# Designing a minibinder against a Bacteroidota fructokinase

The target was a fructokinase from Bacteroidota.

Target sequence: MVNQQMTDELLRVASENPDGFTINVNTFQPVTHGWAVALLETQNCFGREGAMKVIDVALKKTAGIVGGWNNQGDYYFDAVLIVESESEATRLGIENEQIGIYEIHTNRYKDLLT

Starting binder sequence: SEEEEWEAFQEEMRELVLQGLEEDDEDAFEEGLNAIGEKYADQPRIARRVAFYFILLRKAQEKGVSLSELLRVILDALTN

Predicted structure:
């Protein structure tokens, strides 16, 4: 269950990390390695309402892992899957209709086909 | 049901991709993808996935990724 304290803390993390973040909302510790793949279900989630939805989805489907990113002035949240291999991330990216996947330790967005 | 339609669509996509890998004919693959899109045009979930496959096809064309390479990626997702 998503509560106000958890939502407030996620919004605080976003305000402190204008370039983006990947965290586990069960611990509020950063995820430092692996490939992040955003879930289709959380596309276009922003603001407090988006954060609440994303936390709920992440707790149910991505072990509490939430990502945030700035896209041309709009700050979005996503539930993200973390996997060890690029090939697995690519498969999941297609299944979630994502044109790219995120390599956490390099902070680099990678197009699925390159 | 919607789930039955989704599974039928997935099977048709697997068949189209396998045919595309065998024939290596981009125009034939695109024609087949368009036909699947027309068949399921009133199913929003399927229509969205077909549109995504067209996006991938266009990106592969722009980046010089071969049809075979693209289709192996798509097939892997369709079977796992």
């Amino acid at each position: 269950m998503v509560n106000q304290q958890m939502t407030d803390e996620l919004l605080r993390v976003a305000s402190e990390n204008p370039d983006g973040f990947t965290i586990n909302v069960n611990t509020f510790q950063p995820v430092t390695h692996g490939w992040a793949v955003a879930l289709l279900e959380t596309q276009n989630c922003f603001g407090r309402e988006g954060a609440m939805k994303v936390i709920d989805v992440a707790l149910k489907k991505t072990a509490g892992i939430v990502g945030g990113w700035n896209n041309q002035g709009d700050y979005y949240f996503d539930a993200v899957l973390i996997v060890e291999s690029e090939s697995e991330a690519t498969r999941l990216g297609i299944e979630n209709e994502q044109i790219g996947i995120y390599e956490i330790h390099t902070n680099r967005y990678k197009d699925l086909l390159t | 049901s919607e789930e039955e339609e989704w599974e039928a669509f997935q099977e048709e996509m697997r068949e189209l991709v396998l045919q595309g890998l065998e024939e290596d004919d981009e125009d034939a693959f695109e024609e087949g993808l368009n036909a699947i899109g027309e068949k399921y045009a009133d199913q929003p979930r399927i229509a969205r996935r077909v549109a995504f496959y067209f996006i991938l096809l266009r990106k592969a064309q722009e980046k010089g990724v071969s049809l075979s390479e693209l289709l192996r990626v798509i097939l892997d997702a369709l079977t796992n």

All structures and binding outcomes described here were predicted by computation, and none was measured.

## Trial 1: Arg49Lys, Lys59Arg and Ile74Arg

Together, Arg49Lys, Lys59Arg and Ile74Arg were strongly disfavored by the calculation, so the starting design remained the parent, the best design so far. Binder Arg49, on helix 3, had formed salt bridges with target Glu95 and Glu97 and a hydrogen bond to the Glu95 backbone. Binder Lys59 had paired with target Asp111, while Ile74, on helix 4, grazed target Ile94. The variant could not be placed reliably, and no single mutation could be blamed.

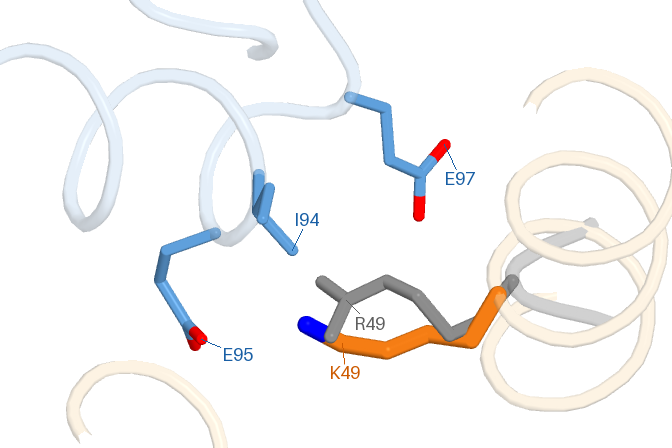
Arg49Lys, with the variant overlaid on the parent's pose, showing the old side chain in gray, the new one in orange, and target Ile94, Glu95 and Glu97 in blue. Dashes in these pictures mark polar contacts in a single prediction; the text counts only contacts that most of the models share.

## Trial 2: Val73Leu

Val73Leu was predicted to stabilize the complex and was carried forward. On binder helix 4, valine had rested against target Ile94, whereas leucine lightly brushed target Thr90, Ile94, Leu112 and Leu113. The longer side chain may have fitted this largely nonpolar patch better, although such light contacts explained the gain only partly.

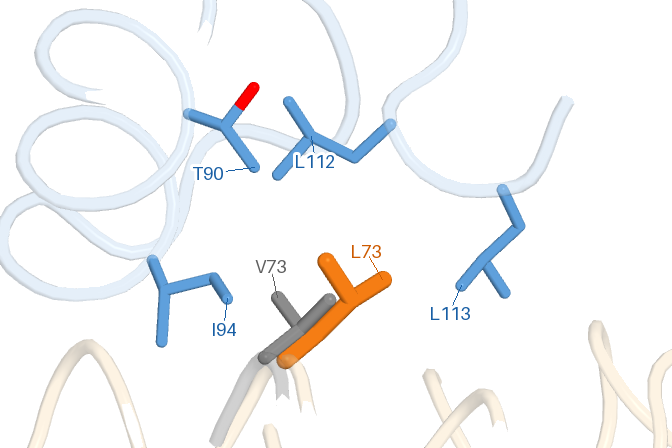
Val73Leu beside target Thr90, Ile94, Leu112 and Leu113.

## Trial 3: Phe52Leu

With Phe52Leu, the design was expected to be a much weaker binder and was dropped. The ring on binder helix 3 had lain against target Ile94, Glu97 and Gln98. No dependable binding arrangement emerged with leucine, suggesting that a smaller hydrophobic group could not replace the broad, flat ring.

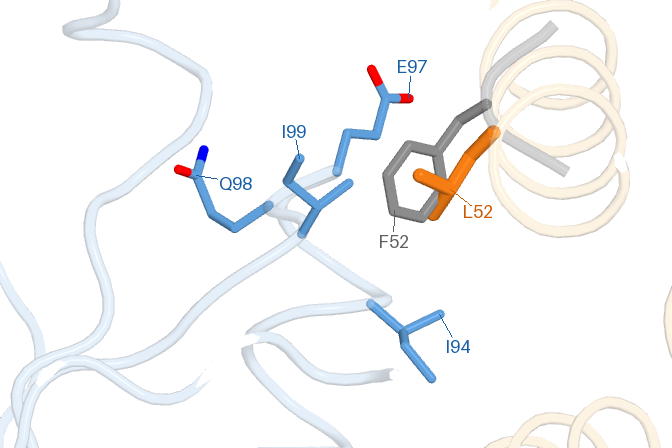
Phe52Leu with target Ile94, Glu97, Gln98 and Ile99.

## Trial 4: Ala77Met

Ala77Met made binding far less likely, by the model, and the parent stayed. The alanine's methyl group, on binder helix 4, had sat against target Ile94. The variant had no convincing placement, perhaps because methionine needed more room than this close approach allowed.

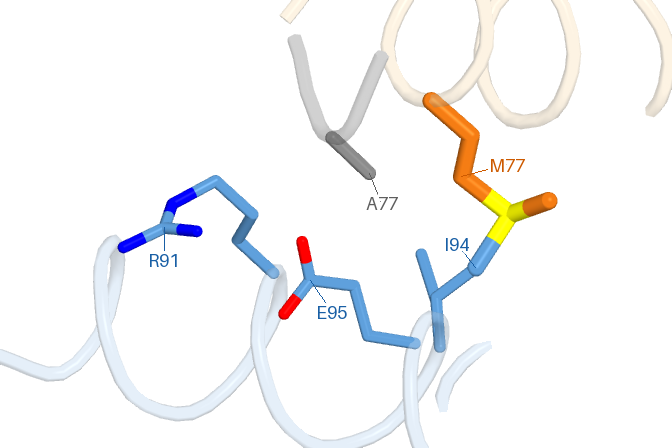
Ala77Met near target Arg91, Ile94 and Glu95.

## Trial 5: Arg48Tyr

Arg48Tyr was expected to hurt binding and was not kept. From binder helix 3, arginine had leaned on target Glu97 and formed a salt bridge with it. Neutral tyrosine only skimmed that glutamate, so the lost charge pairing and looser contact probably accounted for the decline.

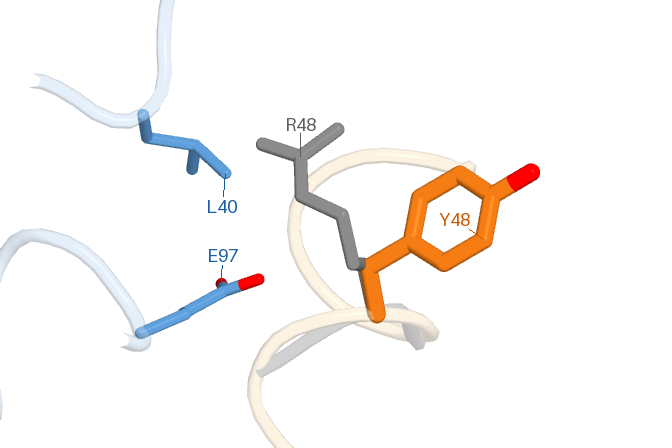
Arg48Tyr alongside target Leu40 and Glu97.

## Trial 6: Phe52Trp

The calculation neither favored nor disfavored Phe52Trp, and phenylalanine was retained. Tryptophan still met target Glu97 and Gln98, reached Ile99, and exchanged packing against Ile94 for a hydrogen bond to its backbone. Elsewhere, binder Lys63 gained contact with target Thr114, while binder Arg49 lost its packing against target Glu95. The larger ring fitted, but its gains and losses apparently balanced.

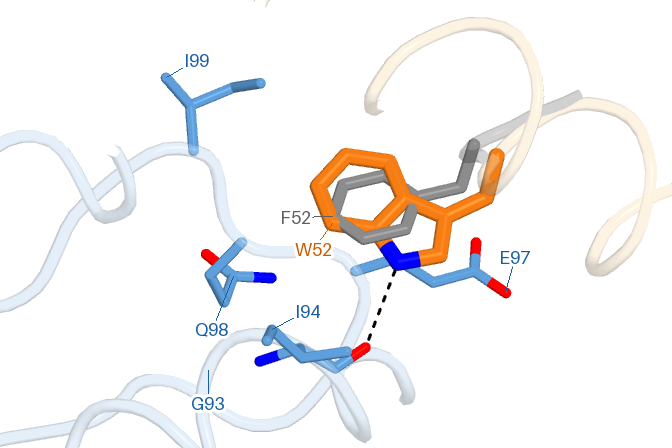
Phe52Trp among target Gly93, Ile94, Glu97, Gln98 and Ile99.

## Trial 7: Lys59Arg

On its own, Lys59Arg was expected to give a stronger binder, which became the new parent. Arginine preserved the salt bridge from binder helix 3 to target Asp111 and added contact with target Ile99, plausibly through its longer reach and broad guanidinium group. This suggested that the trouble in trial 1 lay with one or both of the other mutations.

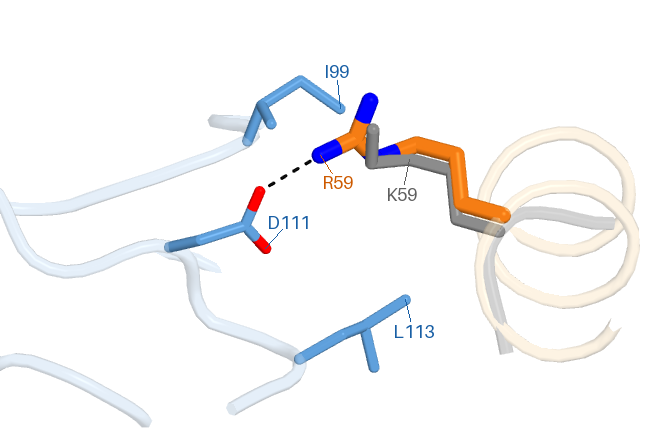
Lys59Arg with target Ile99, Asp111 and Leu113.

## Trial 8: Arg49Lys, Phe52Met and Ala60Gln

The combination of Arg49Lys, Phe52Met and Ala60Gln was predicted to destabilize the complex severely and was discarded. All three lay on binder helix 3, where Arg49 had bridged target Glu95 and Glu97, Phe52 had covered target Ile94, Glu97 and Gln98, and Ala60 had just reached target Leu113. The variant's position on the target was uncertain. Losing the ring was a plausible cause, given trial 3, but the effects were not separated.

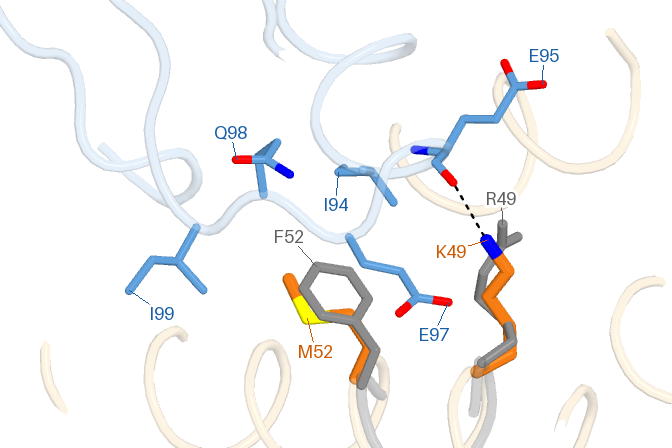
Arg49Lys and Phe52Met near target Ile94, Glu95, Glu97, Gln98 and Ile99.

## Trial 9: Ala77Val

Ala77Val was disfavored by the calculation, so alanine stayed. Valine maintained contact with target Ile94 and also reached target Arg91, but neighboring binder Asp76 lost its packing against that arginine. The branched side chain may have crowded the site, gaining a contact at a neighbor's expense.

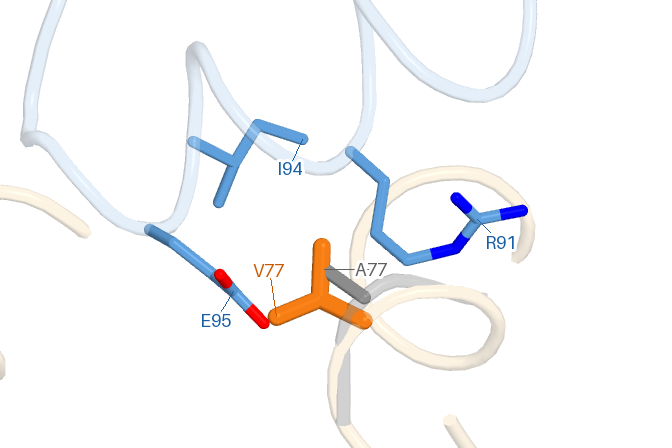
Ala77Val beside target Arg91, Ile94 and Glu95.

## Trial 10: Phe52Tyr, Phe54His and Arg72Glu

A design carrying Phe52Tyr, Phe54His and Arg72Glu was more likely to bind, by the model, and all three mutations entered the parent. Binder Tyr52 kept the ring's contacts with target Ile94, Glu97 and Gln98 and added a hydrogen bond to the Gln98 backbone. Binder positions 54, on helix 3, and 72, on helix 4, had no persistent target contact before or after. The tyrosine hydroxyl offered the most direct explanation, but it was never tested alone, and the other mutations could have acted indirectly.

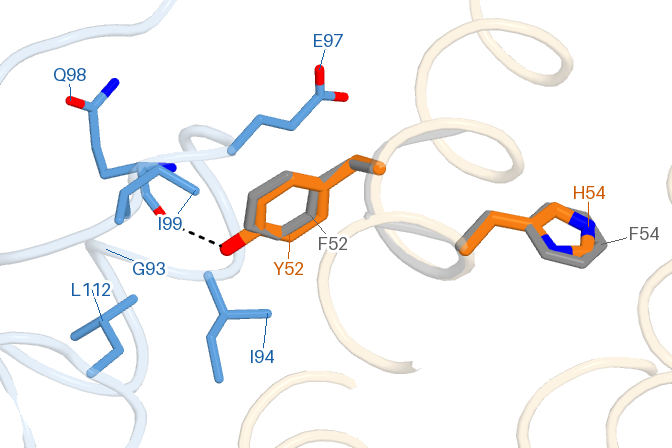
Phe52Tyr and Phe54His with target Gly93, Ile94, Glu97, Gln98, Ile99 and Leu112.

## Trial 11: Leu73Glu

Leu73Glu was expected to hurt binding badly and was rejected. Binder Leu73 had made glancing contacts with target Thr90, Ile94, Leu112 and Leu113, and with glutamate the model found no trustworthy complex. A carboxylate in this mostly nonpolar patch would probably have had to shed water without gaining a charged partner.

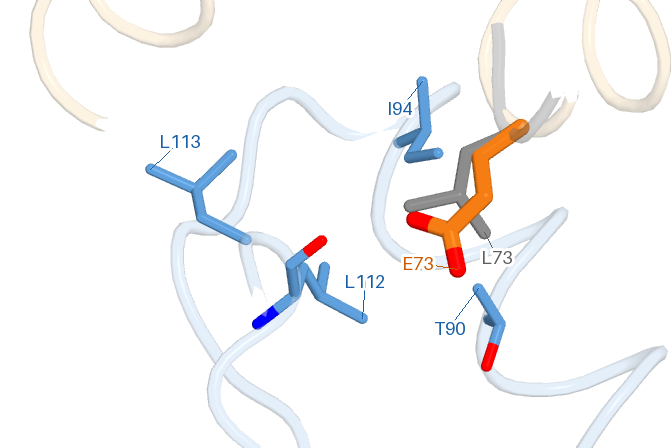
Leu73Glu near target Thr90, Ile94, Leu112 and Leu113.

## Trial 12: Tyr52Asn

The calculation heavily disfavored Tyr52Asn, leaving the parent unchanged. Binder Tyr52 had spanned target Ile94, Glu97 and Gln98 and hydrogen-bonded to the Gln98 backbone. Asparagine made no lasting target contact, and the binder adopted a different pose. A small polar group seemed unable to anchor the interface as the ring had.

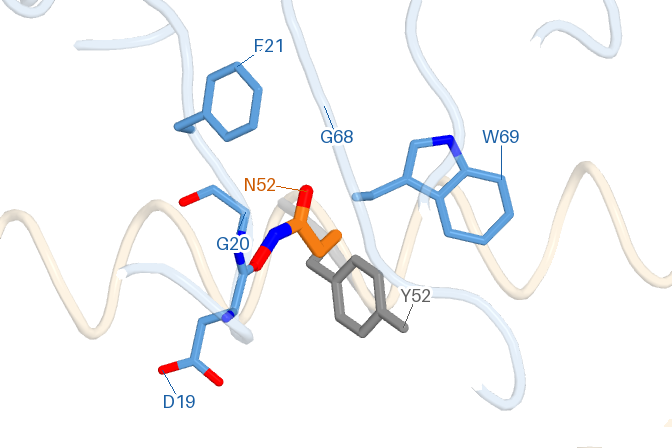
Tyr52Asn, with the parent overlaid on the variant's pose, near target Asp19, Gly20, Phe21, Gly68 and Trp69.

## Trial 13: Arg49Tyr, Ala60Trp and Ala77Leu

Arg49Tyr, Ala60Trp and Ala77Leu were expected to yield a far weaker binder, and none was kept. They removed the binder arginine that had paired with target Glu95 and Glu97, and put bulky groups where alanines had faced target Leu113 and Ile94. No reliable pose resulted. Lost charge pairing, crowding or both could have been responsible.

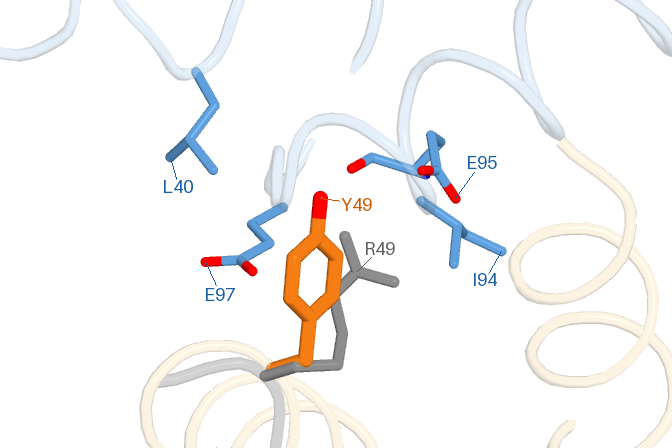
Arg49Tyr, with the variant superimposed on the parent's pose, beside target Leu40, Ile94, Glu95 and Glu97.

## Trial 14: Arg48Leu, Arg49Gln and Tyr52His

By the model, Arg48Leu, Arg49Gln and Tyr52His left the design much less likely to bind, and it was set aside. Binder Arg48 had touched target Leu40, both arginines had paired with target Glu97, and binder Arg49 had also engaged target Glu95. The mutations removed both charges and shrank the ring beside target Gln98. The binder could not be positioned with confidence, and each mutation's share remained unknown.

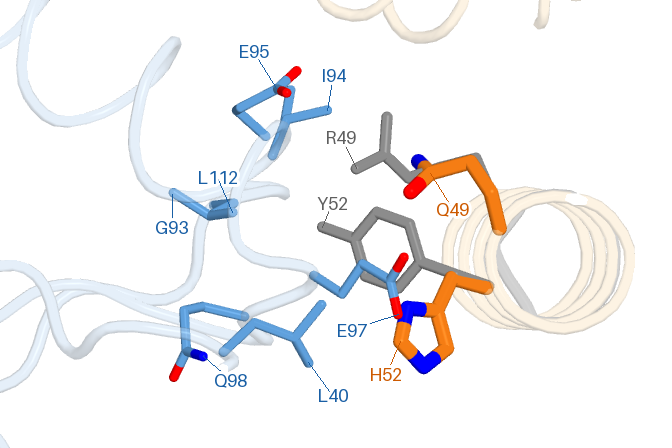
Tyr52His and Arg49Gln, with the variant overlaid on the parent's pose, among target residues including Ile94, Glu95, Glu97 and Gln98.

## Trial 15: Leu56Met

Leu56Met was predicted to leave the complex about as stable as before and was not adopted. On binder helix 3, leucine had only grazed target Leu113. Methionine pressed against it more fully, and binder Arg59 gained contact with it too. The contacts did not explain why no benefit followed.

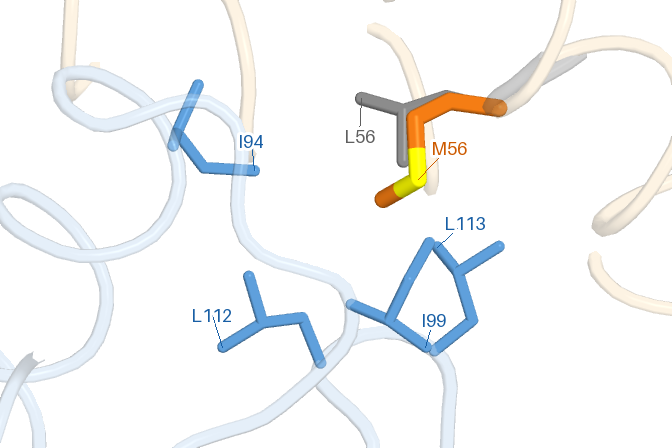
Leu56Met with target Ile94, Ile99, Leu112 and Leu113.

## Trial 16: Asn80Ala

Asn80Ala was expected neither to help nor to hurt appreciably, so the parent stood. Asparagine, in the binder's terminal loop, had rested against target Arg91, which alanine scarcely reached. That contact therefore seemed to contribute little.

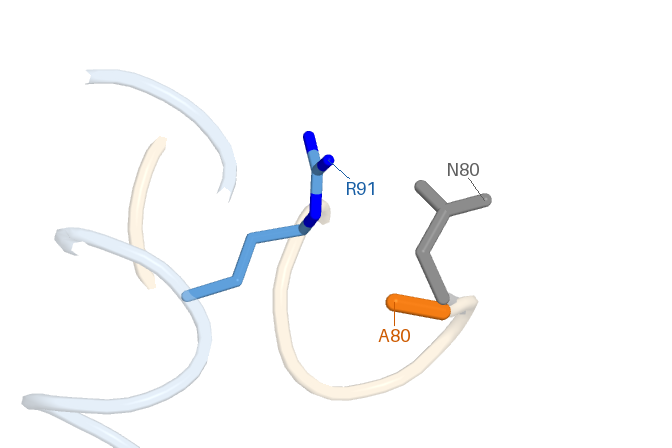
Asn80Ala next to target Arg91.

## The final design

The best design overall came from trial 10 and carried Phe52Tyr, Phe54His, Lys59Arg, Arg72Glu and Val73Leu. It was expected to be a much stronger binder than the starting design, and its interface was predicted with confidence.

Final binder sequence: SEEEEWEAFQEEMRELVLQGLEEDDEDAFEEGLNAIGEKYADQPRIARRVAYYHILLRRAQEKGVSLSELLELILDALTN

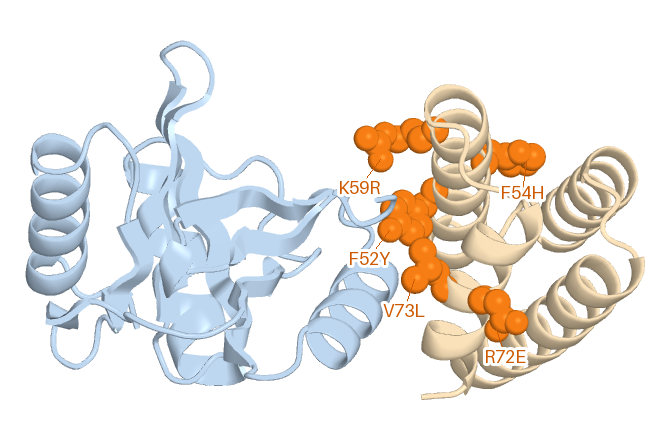
The final complex, with the target in pale blue, the binder in pale orange, and side chains that differ from the start as orange spheres.

## What this target wanted from a binder

On binder helix 3, the predictions favored a large aromatic side chain at position 52, against target Ile94, Glu97 and Gln98. The best design used tyrosine, with its backbone hydrogen bond, while phenylalanine and tryptophan performed alike. Arginine was preferred to tyrosine at binder position 48, opposite target Glu97, and to lysine at 59, opposite target Asp111 and Ile99. Binder Arg49 paired with target Glu95 and Glu97 and seemed worth keeping, although it was never mutated alone.

On helix 4, the predictions favored leucine at 73 and a small alanine at 77, both near target Ile94. Binder Asp76 paired with target Arg91, binder Lys63 with target Asp111, and binder Lys63 and Val65 touched target Leu113, but these binder positions went untested.

The calculation argued against leucine or asparagine at binder position 52, a negative charge at 73, added bulk at 77, and removal of the arginines facing the target's glutamates.